Engineer: The target is an inositolphosphotransferase Aur1/Ipt1 domain-containing protein from Frankiaceae, possibly a single domain of it. Its sequence: MTAPTAGPTRVGVHIAEDIDYYASPLGDPEIVAEERRHFADGTWTAYLLCTVVECPHCGHHYTTDALAGVVVETTSLVDAIVWADDPSLADADDYLHEQIRDLIDTEQANPTPPTEWVPLPVP
The binder is a nanobody, and it starts as: QVQLVESGGGLVQPGGSLRLSCAASGSTSYIPKMGWYRQAPGEQRESVASMNGAGLALYADSVKGRFTISRDNAKNTVALQMNSLKPEDTAVYYCHAISSERGRYSEYWGQGTQVTVSS

Modelled complex:
Amino acid sequence: MTAPTAGPTRVGVHIAEDIDYYASPLGDPEIVAEERRHFADGTWTAYLLCTVVECPHCGHHYTTDALAGVVVETTSLVDAIVWADDPSLADADDYLHEQIRDLIDTEQANPTPPTEWVPLPVP
Amino acid sequence: QVQLVESGGGLVQPGGSLRLSCAASGSTSYIPKMGWYRQAPGEQRESVASMNGAGLALYADSVKGRFTISRDNAKNTVALQMNSLKPEDTAVYYCHAISSERGRYSEYWGQGTQVTVSS
Repeated sequence: MTAPTAGPTRVGVHIAEDIDYYASPLGDPEIVAEERRHFADGTWTAYLLCTVVECPHCGHHYTTDALAGVVVETTSLVDAIVWADDPSLADADDYLHEQIRDLIDTEQANPTPPTEWVPLPVP
Repeated sequence: QVQLVESGGGLVQPGGSLRLSCAASGSTSYIPKMGWYRQAPGEQRESVASMNGAGLALYADSVKGRFTISRDNAKNTVALQMNSLKPEDTAVYYCHAISSERGRYSEYWGQGTQVTVSS
């Protein structure tokens, strides 16, 4: 009894707010204070970026890696998945998209075995 | 799991320049905060310069205008360009980083590099 060979996987990044970042006082206190000012005025948000794979057989989404504490200008991409073929990855040159591209490139270069895939949490 | 390796310290005359570099290596490629602290003999360790992942840089008042922190995110390195050095800048300089791994934050310190500013 053997599992079928997995077909090509679709890779993307799920973008969520990193609420645990706000409770973490680690680092230089003046950096923390300045970050808090930007969080309070809504210009910056801390994000948790999760590398996502889509199972080619079932269509379910799984996570394979995560970057926490990604502080950038607030974006409308929250709670979305940016897939590897999303045109915004080709067009955008900001720091958030650089991190998204890096996560995708890393997963594509060294695919995570399906035995290590973790289900993407559902809200 | 993250190792921080500093380089670039040394002896320099007042008014001189040094560039410190720190490379982070280990199991993670992302480090949300990096920076430099220093400690002179008999003093408490103090923050010199810090930078988050978005490029926010903050400096101690005593070094503003003379020191510049920069990051290379692709290499996970941080550098401190120190110009117009003064004898009071003499200290052991420590690289500092906050790393994240699947939502957990950990603090790391380098072993330090000596900077001596003396005639």
Where does it sit, and what kind of evidence do we have?

Analyst: The modelled site combines a nonpolar strand, L67 to V72 with W44 nearby, and helices that carry the acids E30, E34 and E35 as well as I31 and Y95. Loops add D18 and the stretch from L26 to D28. All of this, structures and outcomes alike, comes from computation; nothing has been measured at the bench. In the starting model, the binder's K33 pairs with the target's E35, and its Y105 reaches D18, Y21, A68 and G69. Both chains are numbered sequentially, so binder numbers don't follow an antibody scheme.

Engineer: Start with Y30S/G53T, one replacement in CDR1 and one in CDR2. Does the pair strengthen binding to the target?

Analyst: Yes, it is predicted to strengthen binding, and by a large margin. Y30 lies against the target's L67, V70, Y95 and Q99 and H-bonds to Y95. S30 is much smaller but keeps that H-bond and the contact with L67. G53 only grazes Y95, whereas T53 rests against it and H-bonds to the backbone of V71. The added hydroxyl probably helps, though the pair can't be split. Both replacements join the baseline.

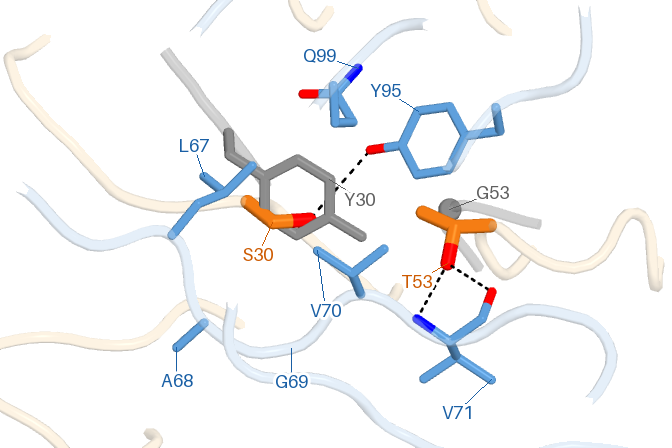
Close-up of Y30S/G53T, with the old side chains in gray, the new ones in orange and the target's L67, A68, G69, V70, V71, Y95 and Q99 in blue. These views use one predicted model apiece and draw its polar contacts as dashes; the discussion ignores those that don't recur across predictions.

Engineer: Next is S29M/N52D, again one in CDR1 and one in CDR2. How would binding shift?

Analyst: It would likely weaken, and heavily, by the prediction. N52 H-bonds to the target's E35; D52 loses that bond and has only a faint touch on V71. A negative side chain near the acidic E35 is a plausible cause. M29 finds no lasting contact, and the binder's K33 lets go of I31. The baseline stays as it was.

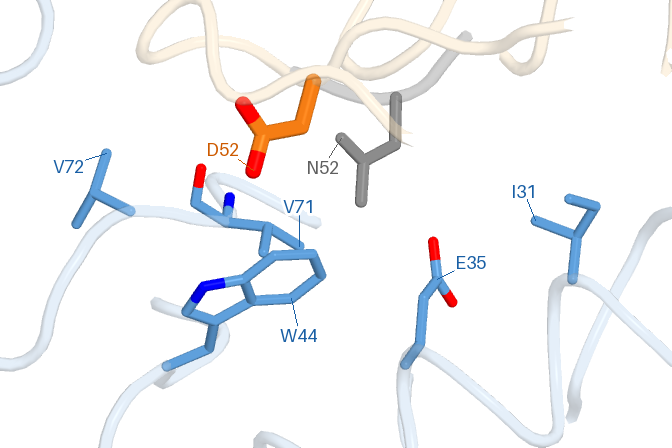
Close-up of N52D, with the target's I31, E35, W44, V71 and V72.

Engineer: Then S29F/T53G, which puts an aromatic ring in CDR1 and returns position 53 to glycine. Does it reduce binding?

Analyst: Yes, the model has it reducing binding by a wide margin. G53 gives up the H-bond to the backbone of V71 and most of the contact with Y95, since glycine has no side chain to offer. F29 settles on nothing. Two CDR3 contacts go as well, Y105 with D18 and E107 with L26. Neither replacement can be blamed alone, and neither is kept.

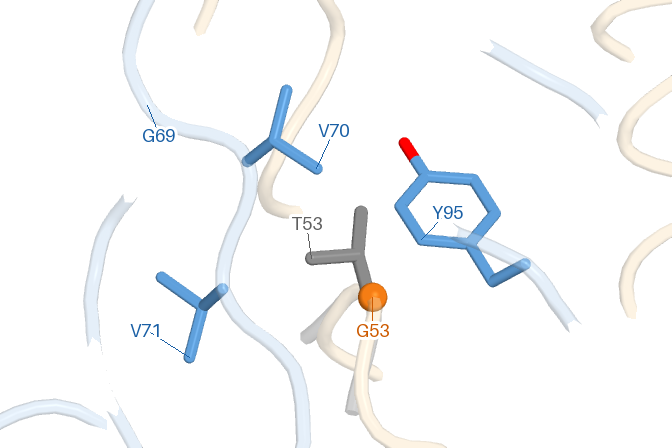
Close-up of T53G, with the target's G69, V70, V71 and Y95.

Engineer: T53V changes position 53 by itself. Is it a neutral change as far as binding goes?

Analyst: No, it's predicted to be strongly detrimental. The model no longer places the binder with any confidence, so there are no new contacts to read. Valine is close to threonine in size but has no hydroxyl, so it can't make the H-bond to the backbone of V71. That suggests the hydroxyl matters here. T53 remains in the baseline.

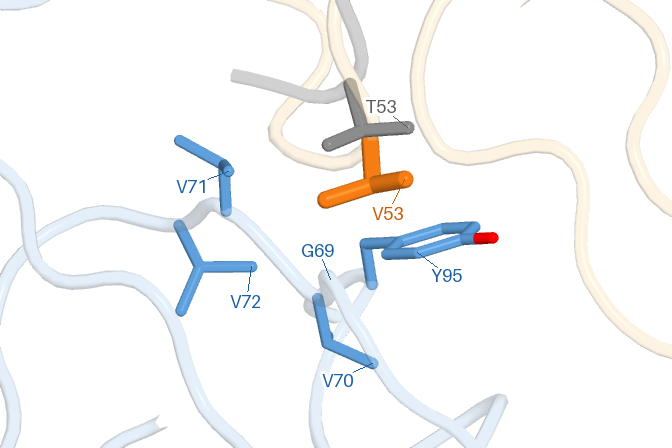
Close-up of T53V, with the target's G69, V70, V71, V72 and Y95.

Engineer: What is the impact of S29R/L58Y on binding strength?

Analyst: Binding strength is expected to be about unchanged. R29 forms a salt bridge with the target's D65 and touches L67, where S29 did little. Y58 keeps L58's contacts with E30 and I31 and adds D28. Against that, S50 loses its contacts with D28 and I31, and A54 loses a backbone-to-backbone H-bond with V71. Gains and losses may simply offset. The variant isn't adopted.

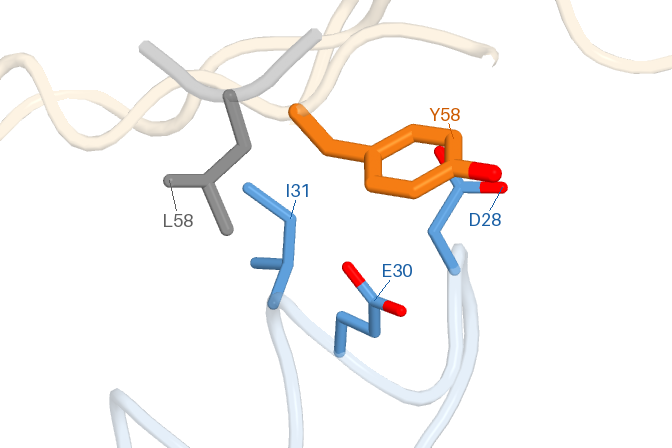
Close-up of L58Y, with the target's D28, E30 and I31.

Engineer: Can L56Q, in CDR2, be regarded as beneficial for engagement of the target?

Analyst: No, it is detrimental in the prediction, and severely so. L56 sits against the target's I31, E34 and W44. With Q56 the model can't settle on a placement. A polar amide is probably a poor substitute for a nonpolar side chain beside I31 and W44. L56 stays.

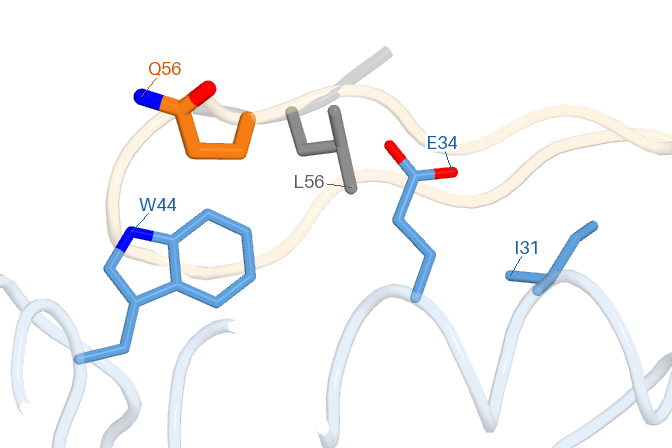
Close-up of L56Q, with the target's I31, E34 and W44.

Engineer: S50G/N52S trims two CDR2 side chains. Does that strengthen binding?

Analyst: No, binding is predicted to get much weaker, again without a trustworthy placement. S50 H-bonds to the target's D28 and also meets I31, while N52 H-bonds to E35. Glycine can't replace the first of those bonds, and serine, being shorter than asparagine, may not reach for the second. The two losses can't be told apart. The baseline is unchanged.

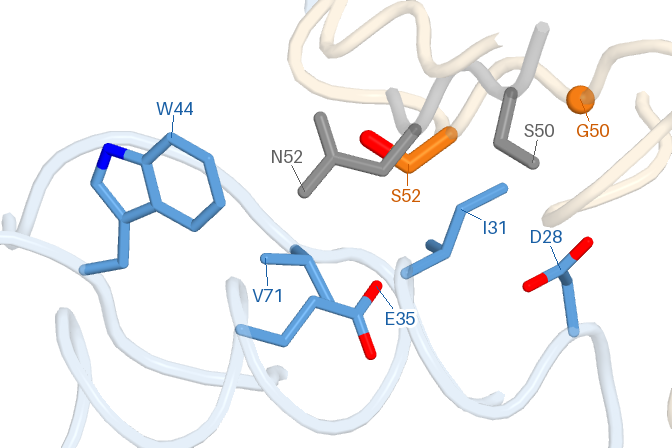
Close-up of S50G/N52S, with the target's D28, I31, E35, W44 and V71.

Engineer: E107V is in CDR3. How would binding shift if the binder took it on?

Analyst: It would likely weaken by a large amount, according to the model, which loses confidence in the complex. The contacts don't explain this well: E107 only leans on the target's L26, and no H-bond or salt bridge to the target is lost. E107 is retained.

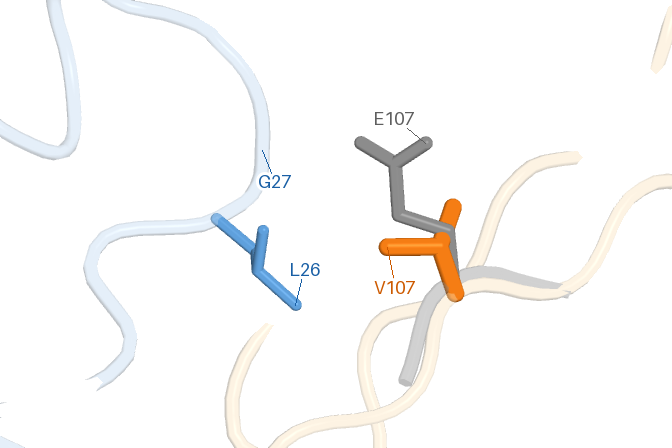
Close-up of E107V, with the variant laid onto the earlier design's pose beside the target's L26 and G27.

Engineer: P32Y/L58T enlarges a CDR1 residue and shrinks a CDR2 one. Does it reduce binding?

Analyst: Yes, sharply, by the prediction, and no reliable placement comes out. P32 nestles against the target's Y21 and G69, and L58 against E30 and I31. A bulky tyrosine may crowd the first spot, and the smaller, more polar threonine may cover I31 less well, but the pair can't be separated. Neither replacement goes forward.

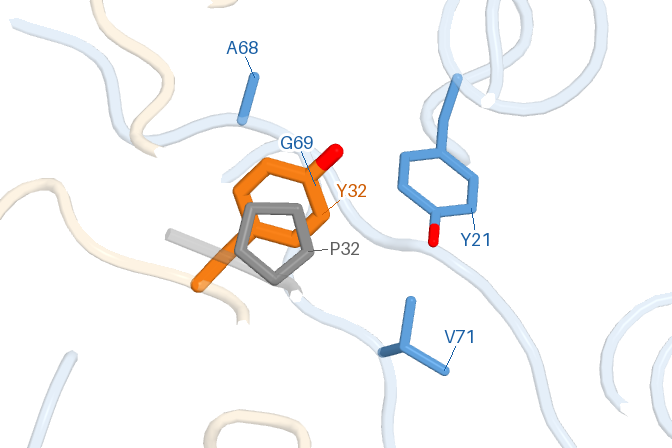
Close-up of P32Y, with the target's Y21, A68, G69 and V71.

Engineer: S30R revisits position 30 on its own. Is it neutral for binding?

Analyst: No, it's detrimental, with a large predicted loss and no dependable pose. S30 touches the target's L67 and H-bonds to Y95. Arginine is far longer and carries a charge, so it probably doesn't fit where serine does. The baseline keeps S30.

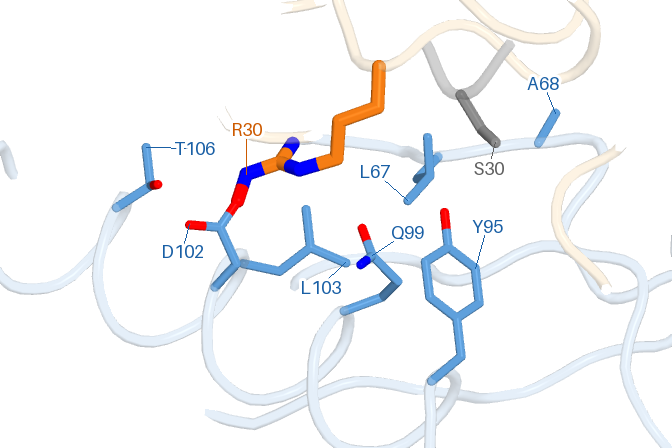
Close-up of S30R, with the target's L67, A68, Y95, Q99, D102, L103 and T106.

Engineer: What is the impact of N52Q/S106N, in CDR2 and CDR3?

Analyst: Binding strength is predicted to be essentially unaffected. Q52 keeps the H-bond to the target's E35, adds one to Y21 and touches V71. N106 loses the slight contact S106 had with L26. The whole pose shifts: T53 now H-bonds to Y95, but K33 loses its H-bond to the backbone of L26 and its contact with I31. The new contacts may only make up for the lost ones. The baseline doesn't change.

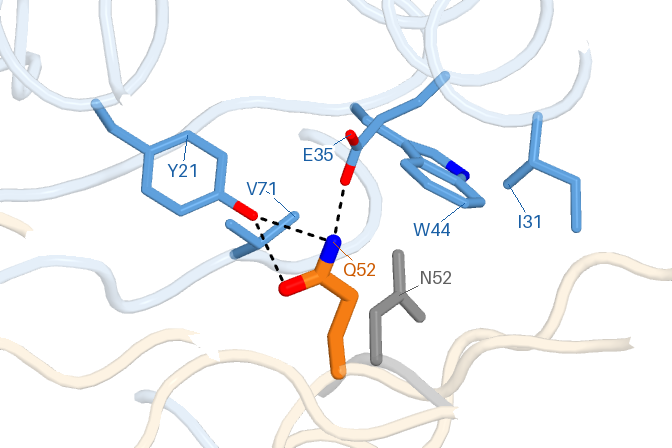
Close-up of N52Q, with the target's Y21, I31, E35, W44 and V71.

Engineer: L56Y/L58Y swaps two CDR2 leucines for tyrosines. Can it be regarded as beneficial?

Analyst: Yes, it is predicted to be beneficial, a clear gain. Y56 holds the same neighbors as L56, namely the target's I31, E34 and W44. Y58 keeps E30 and I31 and adds D28, although S50 loses its own contacts with D28. Tyrosine, both aromatic and polar, plausibly suits this mix of nonpolar and acidic residues. L58Y came out even earlier alongside S29R, so the credit stays with the pair. Both tyrosines enter the baseline.

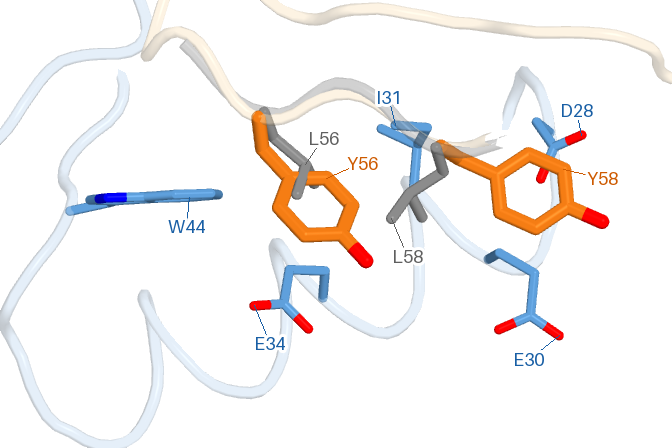
Close-up of L56Y/L58Y, with the target's D28, E30, I31, E34 and W44.

Engineer: Now S30L/Y105W, in CDR1 and CDR3. Does it strengthen binding?

Analyst: No, binding gets far weaker in the prediction, with no pose to rely on. In the current baseline, S30 touches L67 and H-bonds to the backbone of G69. Y105 H-bonds to D18 and to the backbone of G69, and lies against D20, Y21 and S24. Neither leucine nor tryptophan has a hydroxyl to keep those bonds, which may be the trouble, though the shares are unknown. Both originals stay.

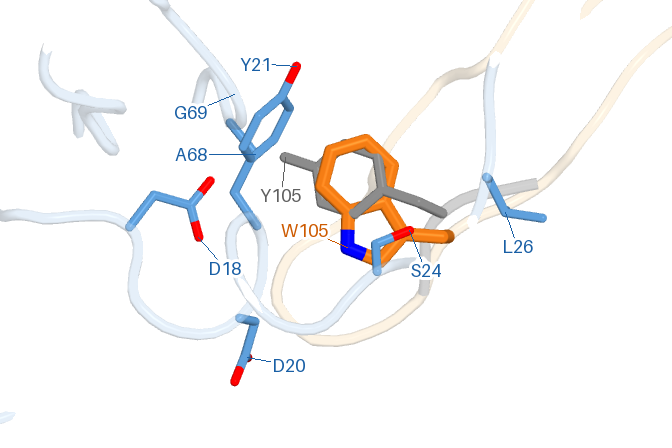
Close-up of Y105W, with the target's D18, D20, Y21, S24, L26, A68 and G69.

Engineer: Y58P/Y105F pairs a CDR2 change with the loss of a single hydroxyl in CDR3. How would binding shift?

Analyst: It would probably weaken, plainly but not drastically. F105 still lies against the target's D20, Y21 and S24 but loses the H-bonds to D18 and to the backbone of G69. P58 keeps E30 and I31 and drops D28. S50 regains D28, which evidently isn't enough. The missing hydroxyl is a likely contributor, but P58 may share the blame. The baseline holds.

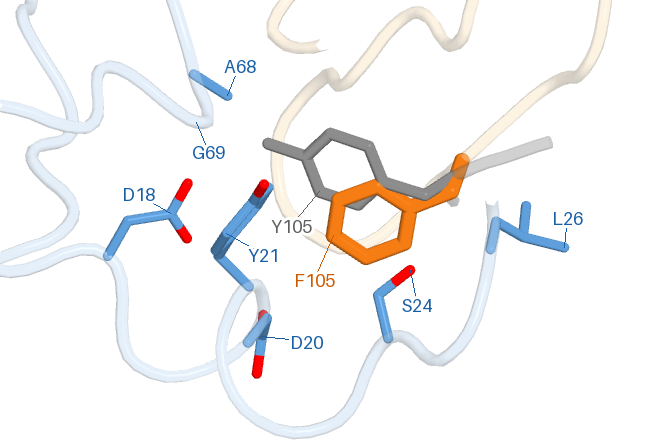
Close-up of Y105F, with the target's D18, D20, Y21, S24, L26, A68 and G69.

Engineer: S30Y/A54T restores the original tyrosine at 30 and adds a hydroxyl at 54. Does it reduce binding?

Analyst: Yes, the predicted drop is large, even though Y30 gains contacts with G69, V70, Y95 and Q99. T54 still meets the target's W44 and V71 and adds V72, but the backbone H-bond from position 54 to V71 is gone. P32 also loses Y21 and G69, perhaps because the bulkier Y30 disturbs CDR1. The contacts don't fully account for so large a drop. Neither replacement is kept.

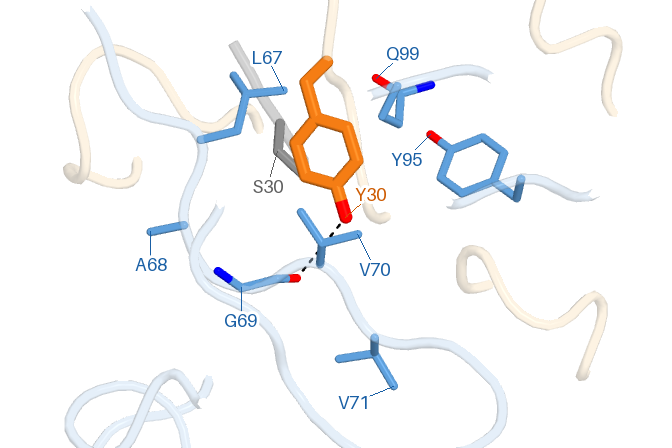
Close-up of S30Y, with the target's L67, A68, G69, V70, V71, Y95 and Q99.

Engineer: A54M tests position 54 alone. Is it neutral?

Analyst: No, it's beneficial, with a clear predicted gain. M54 touches the target's W44, V71 and V72, where A54 met only the first two. The backbone H-bond to V71 is lost, and Y56 moves off W44, but S50 regains its H-bond to D28. A longer nonpolar side chain probably suits this nonpolar patch. M54 joins the baseline.

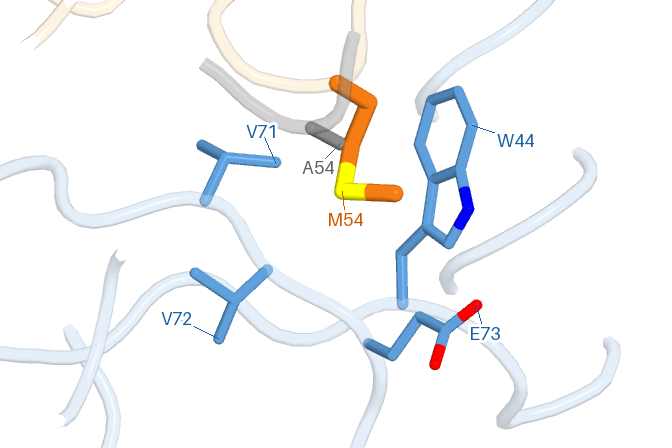
Close-up of A54M, with the target's W44, V71, V72 and E73.

Engineer: What does Y105R, in CDR3, do to binding strength?

Analyst: Binding strength is predicted to decrease, by a plain margin. R105 forms a salt bridge with the target's D18 and touches D20, Y21, S24 and L26. It loses the H-bond to the backbone of G69, and P32 loses its contact with G69 too. The added charge pairing apparently doesn't repay those losses. Y105 stays.

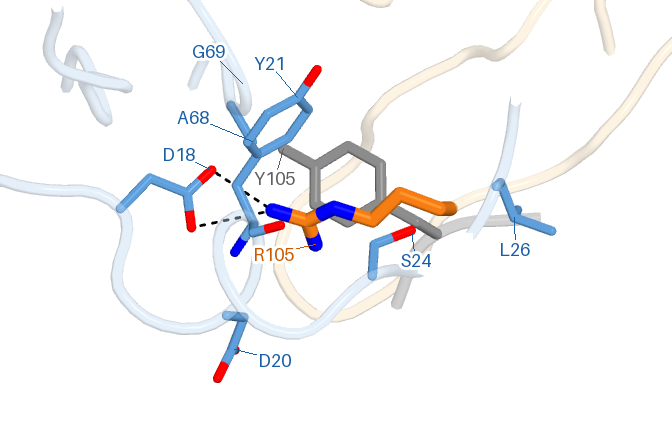
Close-up of Y105R, with the target's D18, D20, Y21, S24, L26, A68 and G69.

Engineer: And N52Y/G103E, in CDR2 and CDR3: is it beneficial for engagement?

Analyst: No, it is detrimental, with a plain predicted loss. Y52 keeps the H-bond to the target's E35 and adds contacts with W44 and V71. E103, however, brings a negative charge close to D20, and repulsion there is a reasonable suspect. S47 and S50 also lose their H-bonds to D28. Which replacement does the harm is unresolved, and the baseline stands.

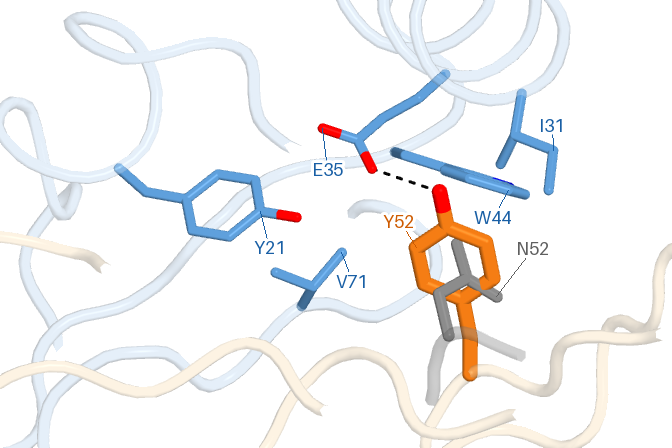
Close-up of N52Y, with the target's Y21, I31, E35, W44 and V71.

Engineer: So which design comes out best?

Analyst: The one carrying Y30S, G53T, A54M, L56Y and L58Y, predicted to bind far better than the start: QVQLVESGGGLVQPGGSLRLSCAASGSTSSIPKMGWYRQAPGEQRESVASMNTMGYAYYADSVKGRFTISRDNAKNTVALQMNSLKPEDTAVYYCHAISSERGRYSEYWGQGTQVTVSS

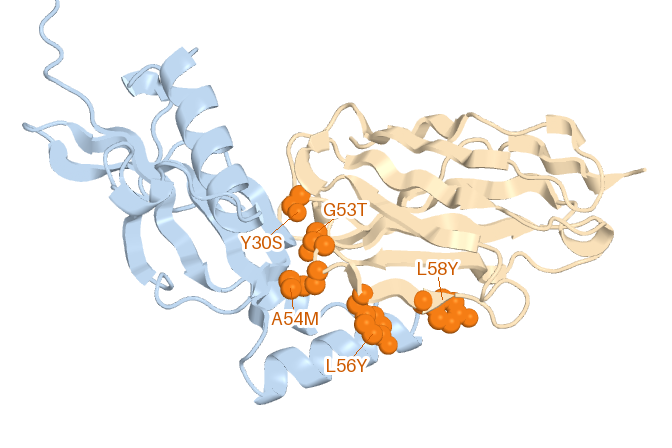
The whole final complex, with the target in pale blue, the binder in pale orange and the side chains that differ from the start as orange spheres.

Engineer: What does this target want from a binder?

Analyst: The predictions favor a CDR2 that does much of the work. Position 53 wants a small side chain with a hydroxyl, since valine alone fails. Position 54 favors a long nonpolar one against W44, V71 and V72. Positions 56 and 58 favor tyrosine as a pair, and glutamine at 56 is best avoided. At 52, asparagine serves well by H-bonding to E35; glutamine holds even, while aspartate, serine and tyrosine appear only in losing pairs.

In CDR1, position 30 favors serine. Arginine fails there alone, and leucine and tyrosine fail in company, so bulk looks unwelcome. K33 was never varied, but its salt bridge with E35 in the final model is a good reason to keep it. P32 is probably best left alone too.

In CDR3, Y105 favors both its ring and its hydroxyl: arginine is worse alone, and phenylalanine and tryptophan lose in pairs. E107 should stay, even though its contacts don't say why. Across the site, the target's many acids argue for caution with added negative charge, while the strand rewards nonpolar contact combined with well-placed H-bonds.